The target is a DUF3572 family protein from Rhodobacterales, possibly a single domain of it.

Target sequence: MKKEIAQEKAIAALVWLSSDDALTGQFLGASGLSVEDMRAAIAKGDHGFLSAVVEFISQDDAWVVEAAGAIGLTPDEFVTLRQVMLGRSATHWT

Starting antibody Fv, numbered sequentially along the heavy (HC) and light (LC) chains: VH: EVQLQQPGPVLVKPGASVRMSCKASGYTFTSHAMNWVKQSHGKSLEWIGIIYPSNGNTKYNQKFKGKATLTVDTSSSTAYMELNSLTSEDSAVYYCTRTISNILGLAGMGYWGQGTSVTVSS VL: DVVLTQTPLSLPVNIGDQASISCKSTKSVVDSDGLNNLDWYLQKPGQSPQLLIYLAKIRFSGVPDRFSGSGSGTDFTLKISRVEAEDLGVYYCFQSLSTPTFGSGTKLEIK

In silico complex, binder last:
């Protein structure tokens, strides 16, 4: 999965999250972020914000299944999405 | 599954009023605003206005102020639009529609009713 | 009001062709958050409009990846990489930064 595709899918995952008031509230409460931050992340393609969204969804297998379906991925492809978002952060850049 | 159900065609006389419904299901009705759109002659699309079911607040396209009135009944998850003082210019298909997410403003109207065809007889 | 001018008004194609539809706005549709408030809708014969692309380039759930949106500010394009029979109908662009307005439509028809 290319970085550009991963960014597109992460934005779509953010929109899926934002369509559910309860999930939105839980994400914003846990992260300390705002709706304005969500809109700005879409506009800028903010990698850190989008990674936080993918990590949040990945906490629950049912959320992964629903989000993946909504954004046109299999659950395995959603795991790949998570790895691409993390791999750039986790590739031992100290 | 989000669904917006609108009634079938109506025939009305000039000068009368008509009130049409949009029954929502598959989501929490008070959590999302409802938009209304006019389609004249199968081509022109015009945004009429928006209503927020949580508090009943409305905004209208200036062109439709005084013509259209938007209301809701939260107990039945139903939005309504009334058109008054009908003329042949009001003959159109009228849609209710909802955005996919509240954070998008009016962008991304992902859910549409089937439309109500209004014919104002001459 | 913001006027959206679509070109062409009619677009005859063969199945499998690439199609491209332009939408030009009289004012920028970019908001203070940097979002392009421009959507694309398809209305198939006898049906309600259906959302294809929102915020210039994001595909709605279930929309095939042969549909793509691009552009910013005042100039936007919808592309269909390989037209299928189910893609026939009228395409509308729509802006929502100010009083929402629709483009005049582009009819995609098979030769």
């Amino acid at each position: 999965m290319k970085k550009e595709i991963a960014q597109e899918k992460a934005i779509a995952a953010l929109v899926w999250l934002s369509s559910d008031d309860a999930l939105t509230g839980q994400f914003l409460g846990a992260s300390g972020l705002s709706v304005e931050d969500m809109r700005a992340a879409i506009a800028k393609g903010d990698h850190g914000f989008l990674s936080a969204v993918v990590e949040f969804i990945s906490q629950d297998d049912a959320w992964v299944v629903e989000a993946a379906g909504a954004i046109g991925l299999t659950p395995d492809e959603f795991v790949t999405l998570r790895q691409v978002m993390l791999g750039r952060s986790a590739t031992h850049w100290t | 599954e989000v669904q917006l159900q609108q009634p079938g065609p109506v025939l009305v006389k000039p000068g009368a009023s008509v009130r049409m419904s949009c029954k929502a299901s598959g989501y929490t009705f008070t959590s999302h605003a409802m938009n209304w759109v006019k389609q004249s002659h199968g081509k022109s699309l015009e945004w009429i206005g928006i209503i927020y079911p949580s508090n009943g607040n409305t905004k209208y396209n200036q062109k439709f102020k005084g013509k259209a009135t938007l209301t809701v009944d939260t107990s039945s998850s139903t939005a309504y639009m009334e058109l008054n003082s009908l003329t042949s210019e009001d003959s159109a298909v009228y849609y209710c529609t909802r955005t996919i997410s509240n954070i998008l403003g009016l962008a991304g109207m992902g859910y549409w009713g089937q439309g109500t065809s209004v014919t104002v007889s001459s | 009001d913001v006027v959206l001018t679509q070109t062409p008004l009619s677009l005859p194609v063969n199945i499998g062709d690439q199609a491209s539809i332009s939408c030009k706005s009289t004012k920028s549709v970019v908001d203070s958050d940097g979002l392009n408030n421009l959507d694309w809708y398809l209305q198939k014969p006898g049906q309600s409009p259906q959302l294809l692309i929102y915020l210039a380039k994001i595909r709605f759930s279930g929309v095939p990846d042969r549909f793509s949106g691009s552009g910013s500010g005042t100039d936007f394009t919808l592309k269909i990489s390989r037209v299928e029979a189910e893609d026939l109908g009228v395409y509308y662009c729509f802006q929502s930064l100010s009083t929402p307005t629709f483009g005049s439509g582009t009819k995609l028809e098979i030769k």

All structures and effects on binding described here are computed predictions, not laboratory measurements.

Round 1 changes HC I100R, in CDR-H3, and predicted affinity falls sharply from the baseline, which is the starting design. The isoleucine rests against target V15, whereas the arginine variant cannot be placed reliably on the target. A charged side chain probably suits this nonpolar spot poorly.

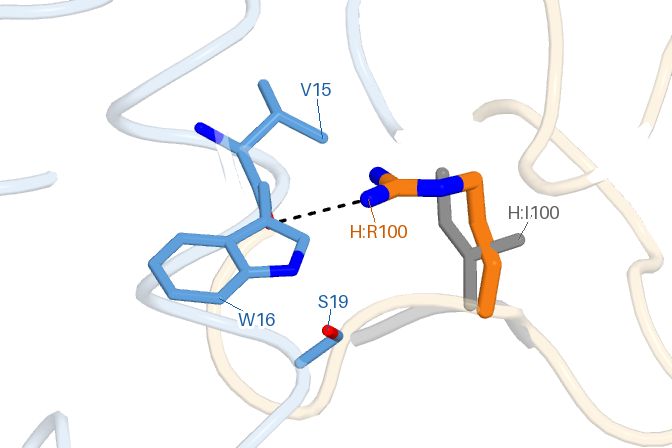
HC I100R beside target V15, W16 and S19, with the old side chain gray, the new one orange and target residues blue. Here and below, any dashes link polar atoms that lie close in one sampled model; a bond that most other predictions lack is treated as absent in the text.

Round 2 tests LC L35E, in CDR-L1, which scores far below the baseline. The leucine lies across target R39, I42 and A43, and with glutamate the predicted complex becomes uncertain. Although an acid could in principle pair with target R39, this position seems to need a hydrocarbon surface to cover the neighboring isoleucine and alanine.

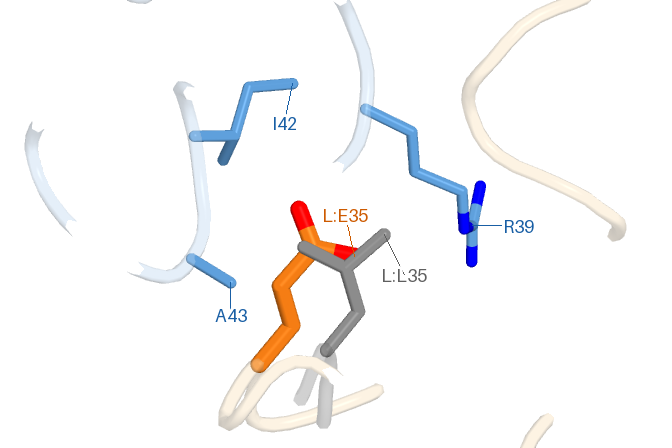
LC L35E with target R39, I42 and A43.

With LC L35F in round 3, computed binding goes down. Phenylalanine keeps target R39 and A43 but trades I42 for A40. HC N102 gains a backbone hydrogen bond to target S18, and HC I103 gains contact with target M38 and R39 while losing its backbone hydrogen bond to R39. The bond from HC S31 to target D21 and the packing of HC S101 against target S18 also disappear. The flat ring appears to fit less well than branched leucine, with effects that reach the heavy chain.

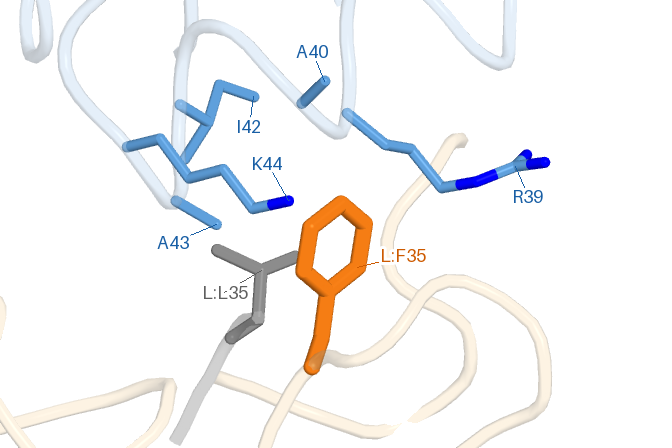
LC L35F with target R39, A40, I42, A43 and K44.

Round 4 combines HC S31N/I100Y and scores about level with the baseline, so neither change is kept. In CDR-H1, the asparagine preserves the hydrogen bond to target D21 and adds packing there. The tyrosine still covers target V15 and extends to W16 and S19. Against this, LC L35 loses contact with target R39, and LC R59 comes near the like-charged target K9. Gains and losses may cancel, but the separate effects of the changes are unknown.

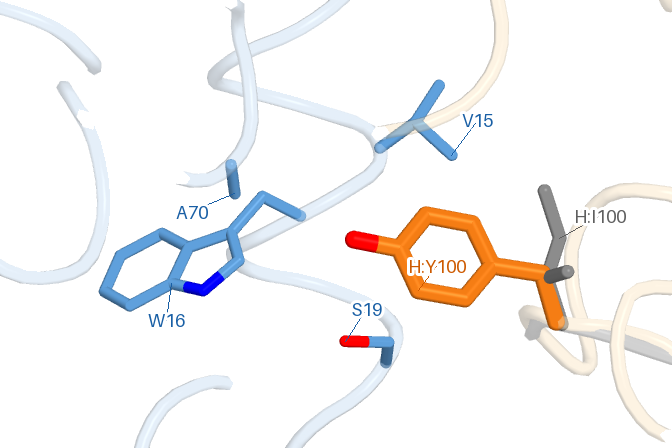
HC I100Y with target V15, W16, S19 and A70.

Round 5 introduces HC I103W/LC D33E, and the result is expected to be a much weaker binder. The CDR-H3 isoleucine contacts target S18 and V35, with a backbone hydrogen bond to R39. Tryptophan keeps these and also reaches target T24, L28 and M38. In CDR-L1, glutamate retains the aspartate's packing and salt bridge with target R39. The contacts do not explain the drop, and this pair alone cannot show which change is responsible.

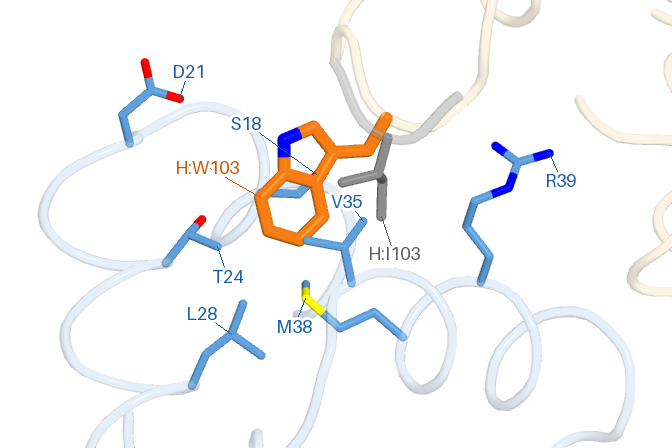
HC I103W with target S18, D21, T24, L28, V35, M38 and R39.

For LC L35Y, in round 6, predicted affinity falls steeply. The leucine's fit against target R39, I42 and A43 gives way to a complex with no dependable arrangement. Taken with the phenylalanine result, this suggests that an aromatic ring is awkward here, and that a polar hydroxyl makes it more so.

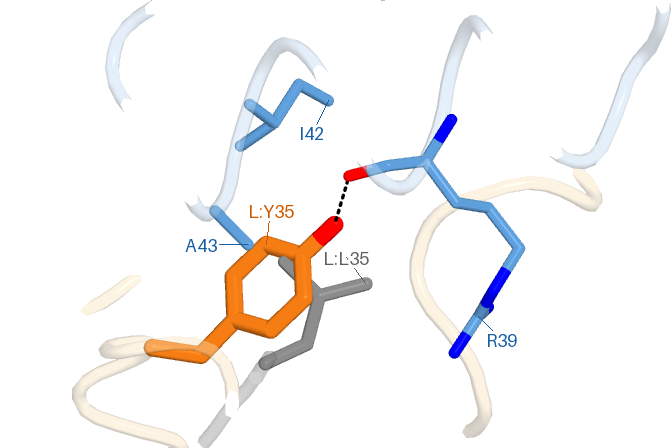
LC L35Y with target R39, I42 and A43.

Round 7 takes HC I103W alone, and it scores far below the baseline. Where isoleucine sits against target S18 and V35, tryptophan leaves the binding mode unresolved. This change is therefore enough to produce a loss like that of round 5, without LC D33E. The indole is probably too bulky for the site.

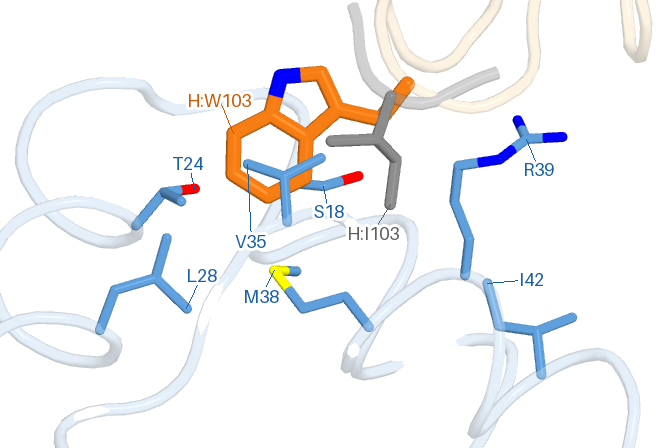
HC I103W with target S18, T24, L28, V35, M38, R39 and I42.

In round 8, the framework change LC Y54E makes computed binding go down. Tyrosine lies against target V15, which glutamate only grazes. HC I100 also leaves that valine, and the hydrogen bonds from HC S31 to target D21 and from the HC I103 backbone to target R39 are lost. New contacts of HC I103 with target T24, and of HC L104 with target S18 and M38, evidently do not compensate. The ring likely helps enclose the valine in a nonpolar environment.

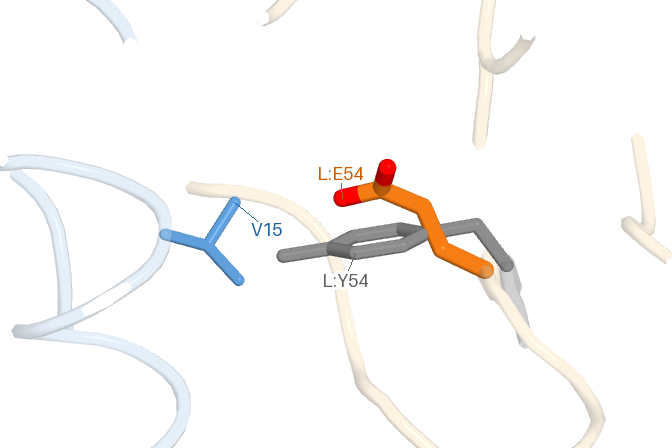
LC Y54E with target V15.

HC I103P, in round 9, is expected to be a far weaker binder. No trustworthy complex emerges to replace the isoleucine's contacts with target S18, V35 and R39. Proline has less reach, lacks an amide hydrogen and restricts the backbone, any of which could upset a residue that binds through both side chain and main chain.

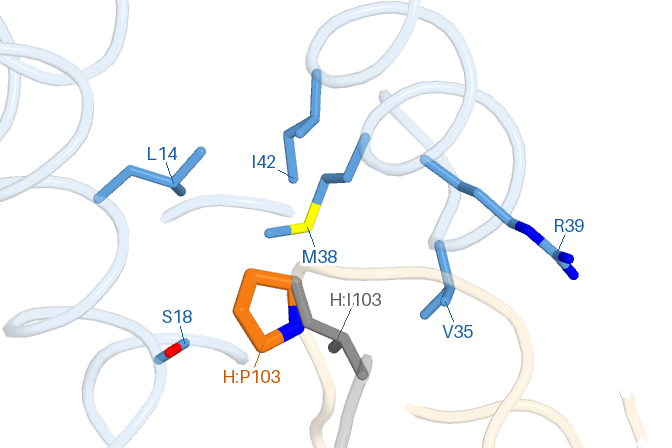
HC I103P with target L14, S18, V35, M38, R39 and I42.

Round 10 makes the adjacent change HC N102P, and predicted affinity rises. Asparagine only brushes target D21, and proline makes similarly light contact with target S18 and S19. Next door, HC I103 gains packing against target M38. Since the proline contributes little directly, it may work by holding CDR-H3 in a favorable shape. HC N102P enters the baseline.

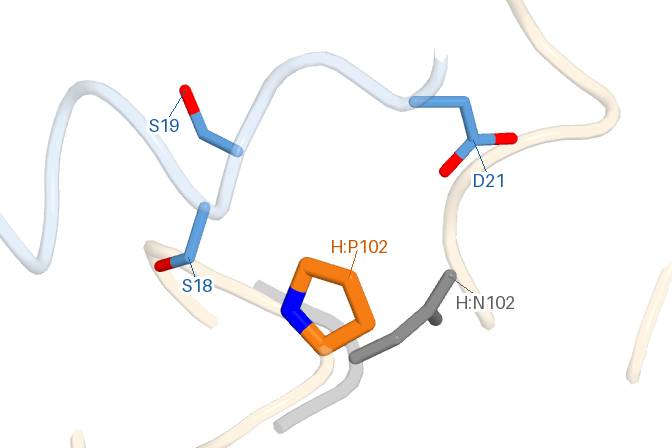
HC N102P with target S18, S19 and D21.

Round 11 pairs HC P102R/LC D33T and scores below the new baseline. Arginine replaces the proline's faint contacts with packing and a salt bridge to target D21. Threonine touches target R39 but cannot reproduce the aspartate's salt bridge, and HC S101 shifts its packing from target S19 to V15. The loss could reflect a looser loop, the missing light-chain charge, or both.

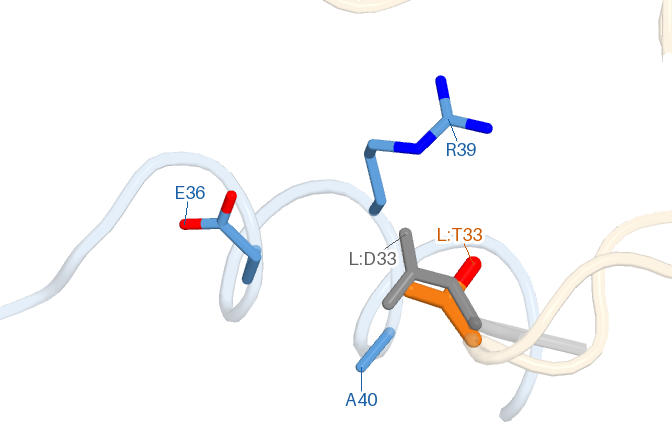
LC D33T with target E36, R39 and A40.

Computed binding goes down sharply with LC D33W in round 12. Tryptophan spreads over target E36, R39 and A40 but gives up the salt bridge to R39. HC S101 also loses contact with target S19, HC I103 with target V35, and LC R59 its salt bridge with target E8. A broad ring seems a poor substitute for a small acid here, and may disturb the wider interface.

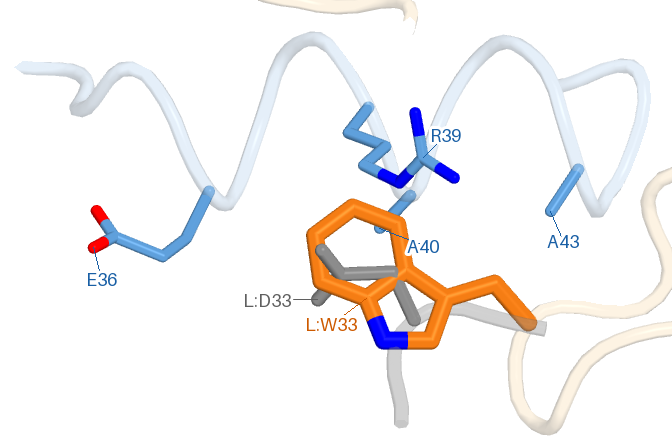
LC D33W with target E36, R39, A40 and A43.

Round 13 changes LC S61A, in CDR-L2, and scores above the baseline. Serine hydrogen bonds to the backbone of target A70, whereas alanine only skims A70 and I71. Elsewhere, HC L104 now meets target V15, LC I58 meets target E8, and LC R59 adds a backbone hydrogen bond to E8. Releasing the serine's bond may let the loop settle more closely against the target. LC S61A is carried forward with HC N102P.

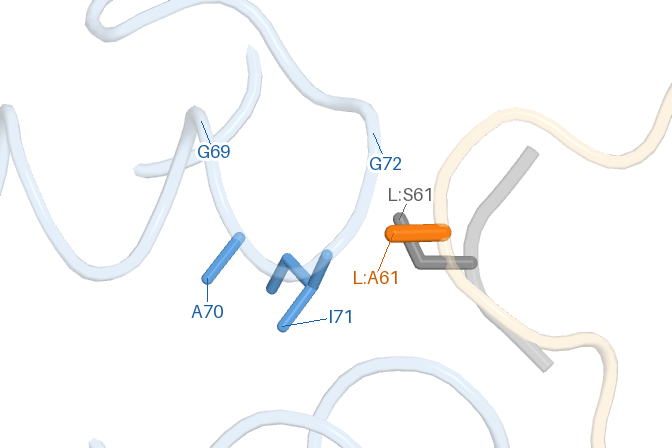
LC S61A with target G69, A70, I71 and G72.

With HC S54K in round 14, predicted affinity is essentially unchanged, and the baseline stands. Neither serine nor lysine at this CDR-H2 position makes lasting contact with the target, so the added charge presumably faces solvent.

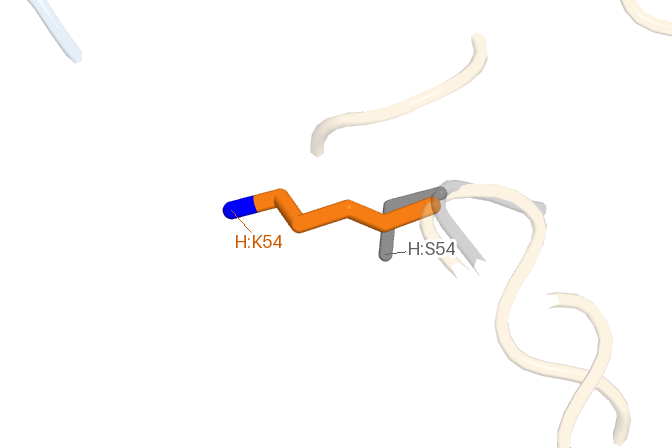
HC S54K, with no target residue near enough to be drawn.

Round 15 tests HC S101N/LC L35Y, giving a design expected to be a much weaker binder. In the baseline, the serine hydrogen bonds to target S18 and nestles against V15 and S19, while the leucine covers target R39, I42 and A43. The variant has no reliable placement. LC L35Y caused a similar loss by itself in round 6, so little can be concluded about the asparagine.

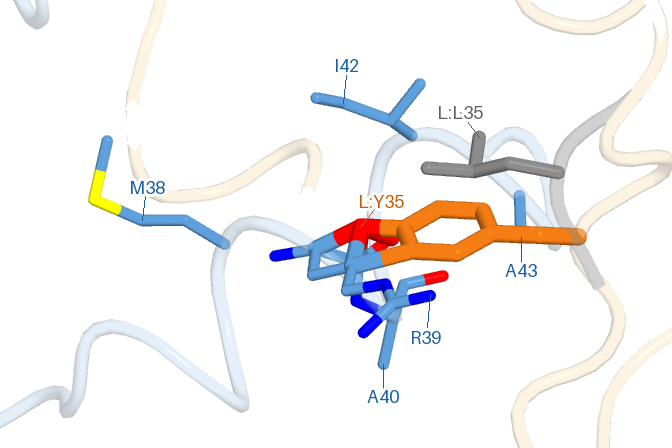
LC L35Y with target M38, R39, A40, I42 and A43.

HC I103Y, in round 16, scores far below the baseline. Tyrosine keeps the isoleucine's contacts with target S18 and M38 and adds T24 and V35, but the backbone hydrogen bond to target R39 is lost and the antibody moves on the target. HC T28 gains a hydrogen bond to target D21, while HC H32 and HC S101 come away from target S19, breaking the histidine's bond to its backbone. As with tryptophan, the ring appears too large for the original fit.

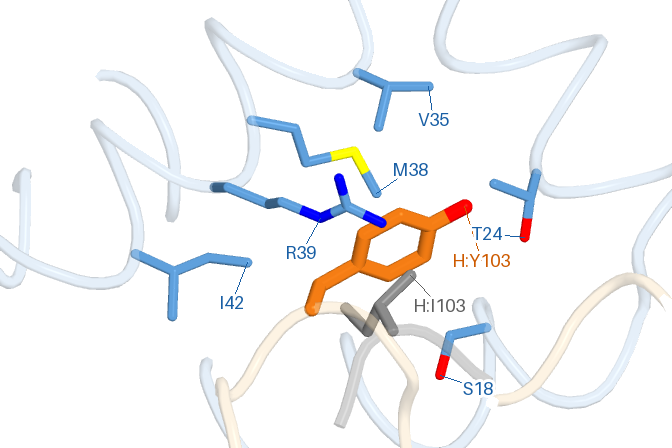
HC I103Y with target S18, T24, V35, M38, R39 and I42.

Round 17 combines HC I103L/LC N37L, and computed binding goes up. The heavy-chain leucine preserves contact with target S18 and M38 and the backbone hydrogen bond to R39, and adds packing against R39. In CDR-L1, the asparagine has no persistent target contact, and its replacement lightly touches target R39. Both leucines may improve the nonpolar fit around that arginine, although neither is tested alone. Both are kept.

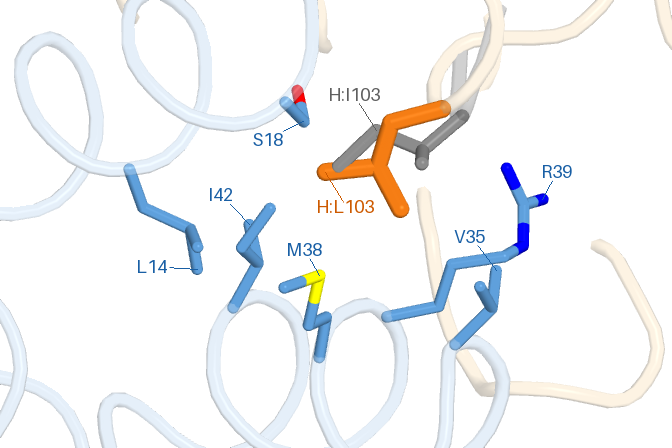
HC I103L with target L14, S18, V35, M38, R39 and I42.

The best design overall carries HC N102P/I103L and LC N37L/S61A. It scores far above the starting design, and its interface is predicted with confidence.

Final sequence: VH: EVQLQQPGPVLVKPGASVRMSCKASGYTFTSHAMNWVKQSHGKSLEWIGIIYPSNGNTKYNQKFKGKATLTVDTSSSTAYMELNSLTSEDSAVYYCTRTISPLLGLAGMGYWGQGTSVTVSS VL: DVVLTQTPLSLPVNIGDQASISCKSTKSVVDSDGLNLLDWYLQKPGQSPQLLIYLAKIRFAGVPDRFSGSGSGTDFTLKISRVEAEDLGVYYCFQSLSTPTFGSGTKLEIK

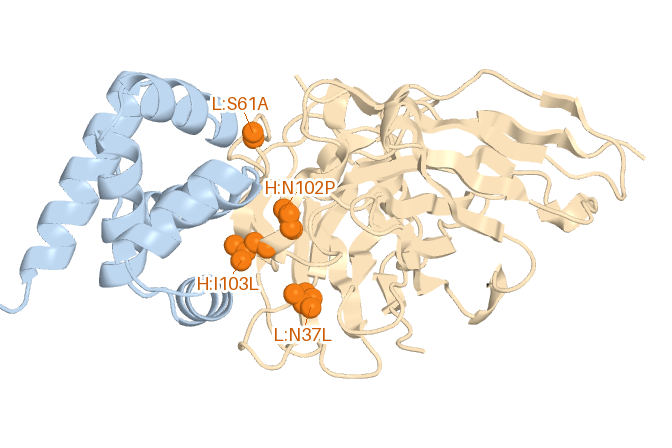
The whole final complex, with the target pale blue, the binder pale orange and side chains that differ from the start as orange spheres.

The predictions favor a binder that surrounds target V15 with largely nonpolar side chains, supplied here by HC I100, HC L104 and LC Y54. Around target M38, R39, I42 and A43, they favor medium-sized aliphatic residues: leucine at LC 35, and leucine or isoleucine at HC 103 with its backbone bond to R39 intact. LC D31 and LC D33 provide the acids that pair with that arginine. Along target S18, S19 and D21, the favored design uses the hydrogen bonds of HC S101, HC H32 and HC S31, with proline at HC 102 perhaps steadying the loop. In CDR-L2, LC I58 and LC R59 engage target E8, the isoleucine also covers target I11, and alanine at LC 61 is preferred to serine beside target I71.

The predictions disfavor charge at HC 100, LC 35 and LC 54, aromatic rings at HC 103, LC 33 and LC 35, and proline at HC 103. Reaching more target residues with a larger side chain brings no predicted gain in itself, and the favored changes are modest ones that preserve the existing fit.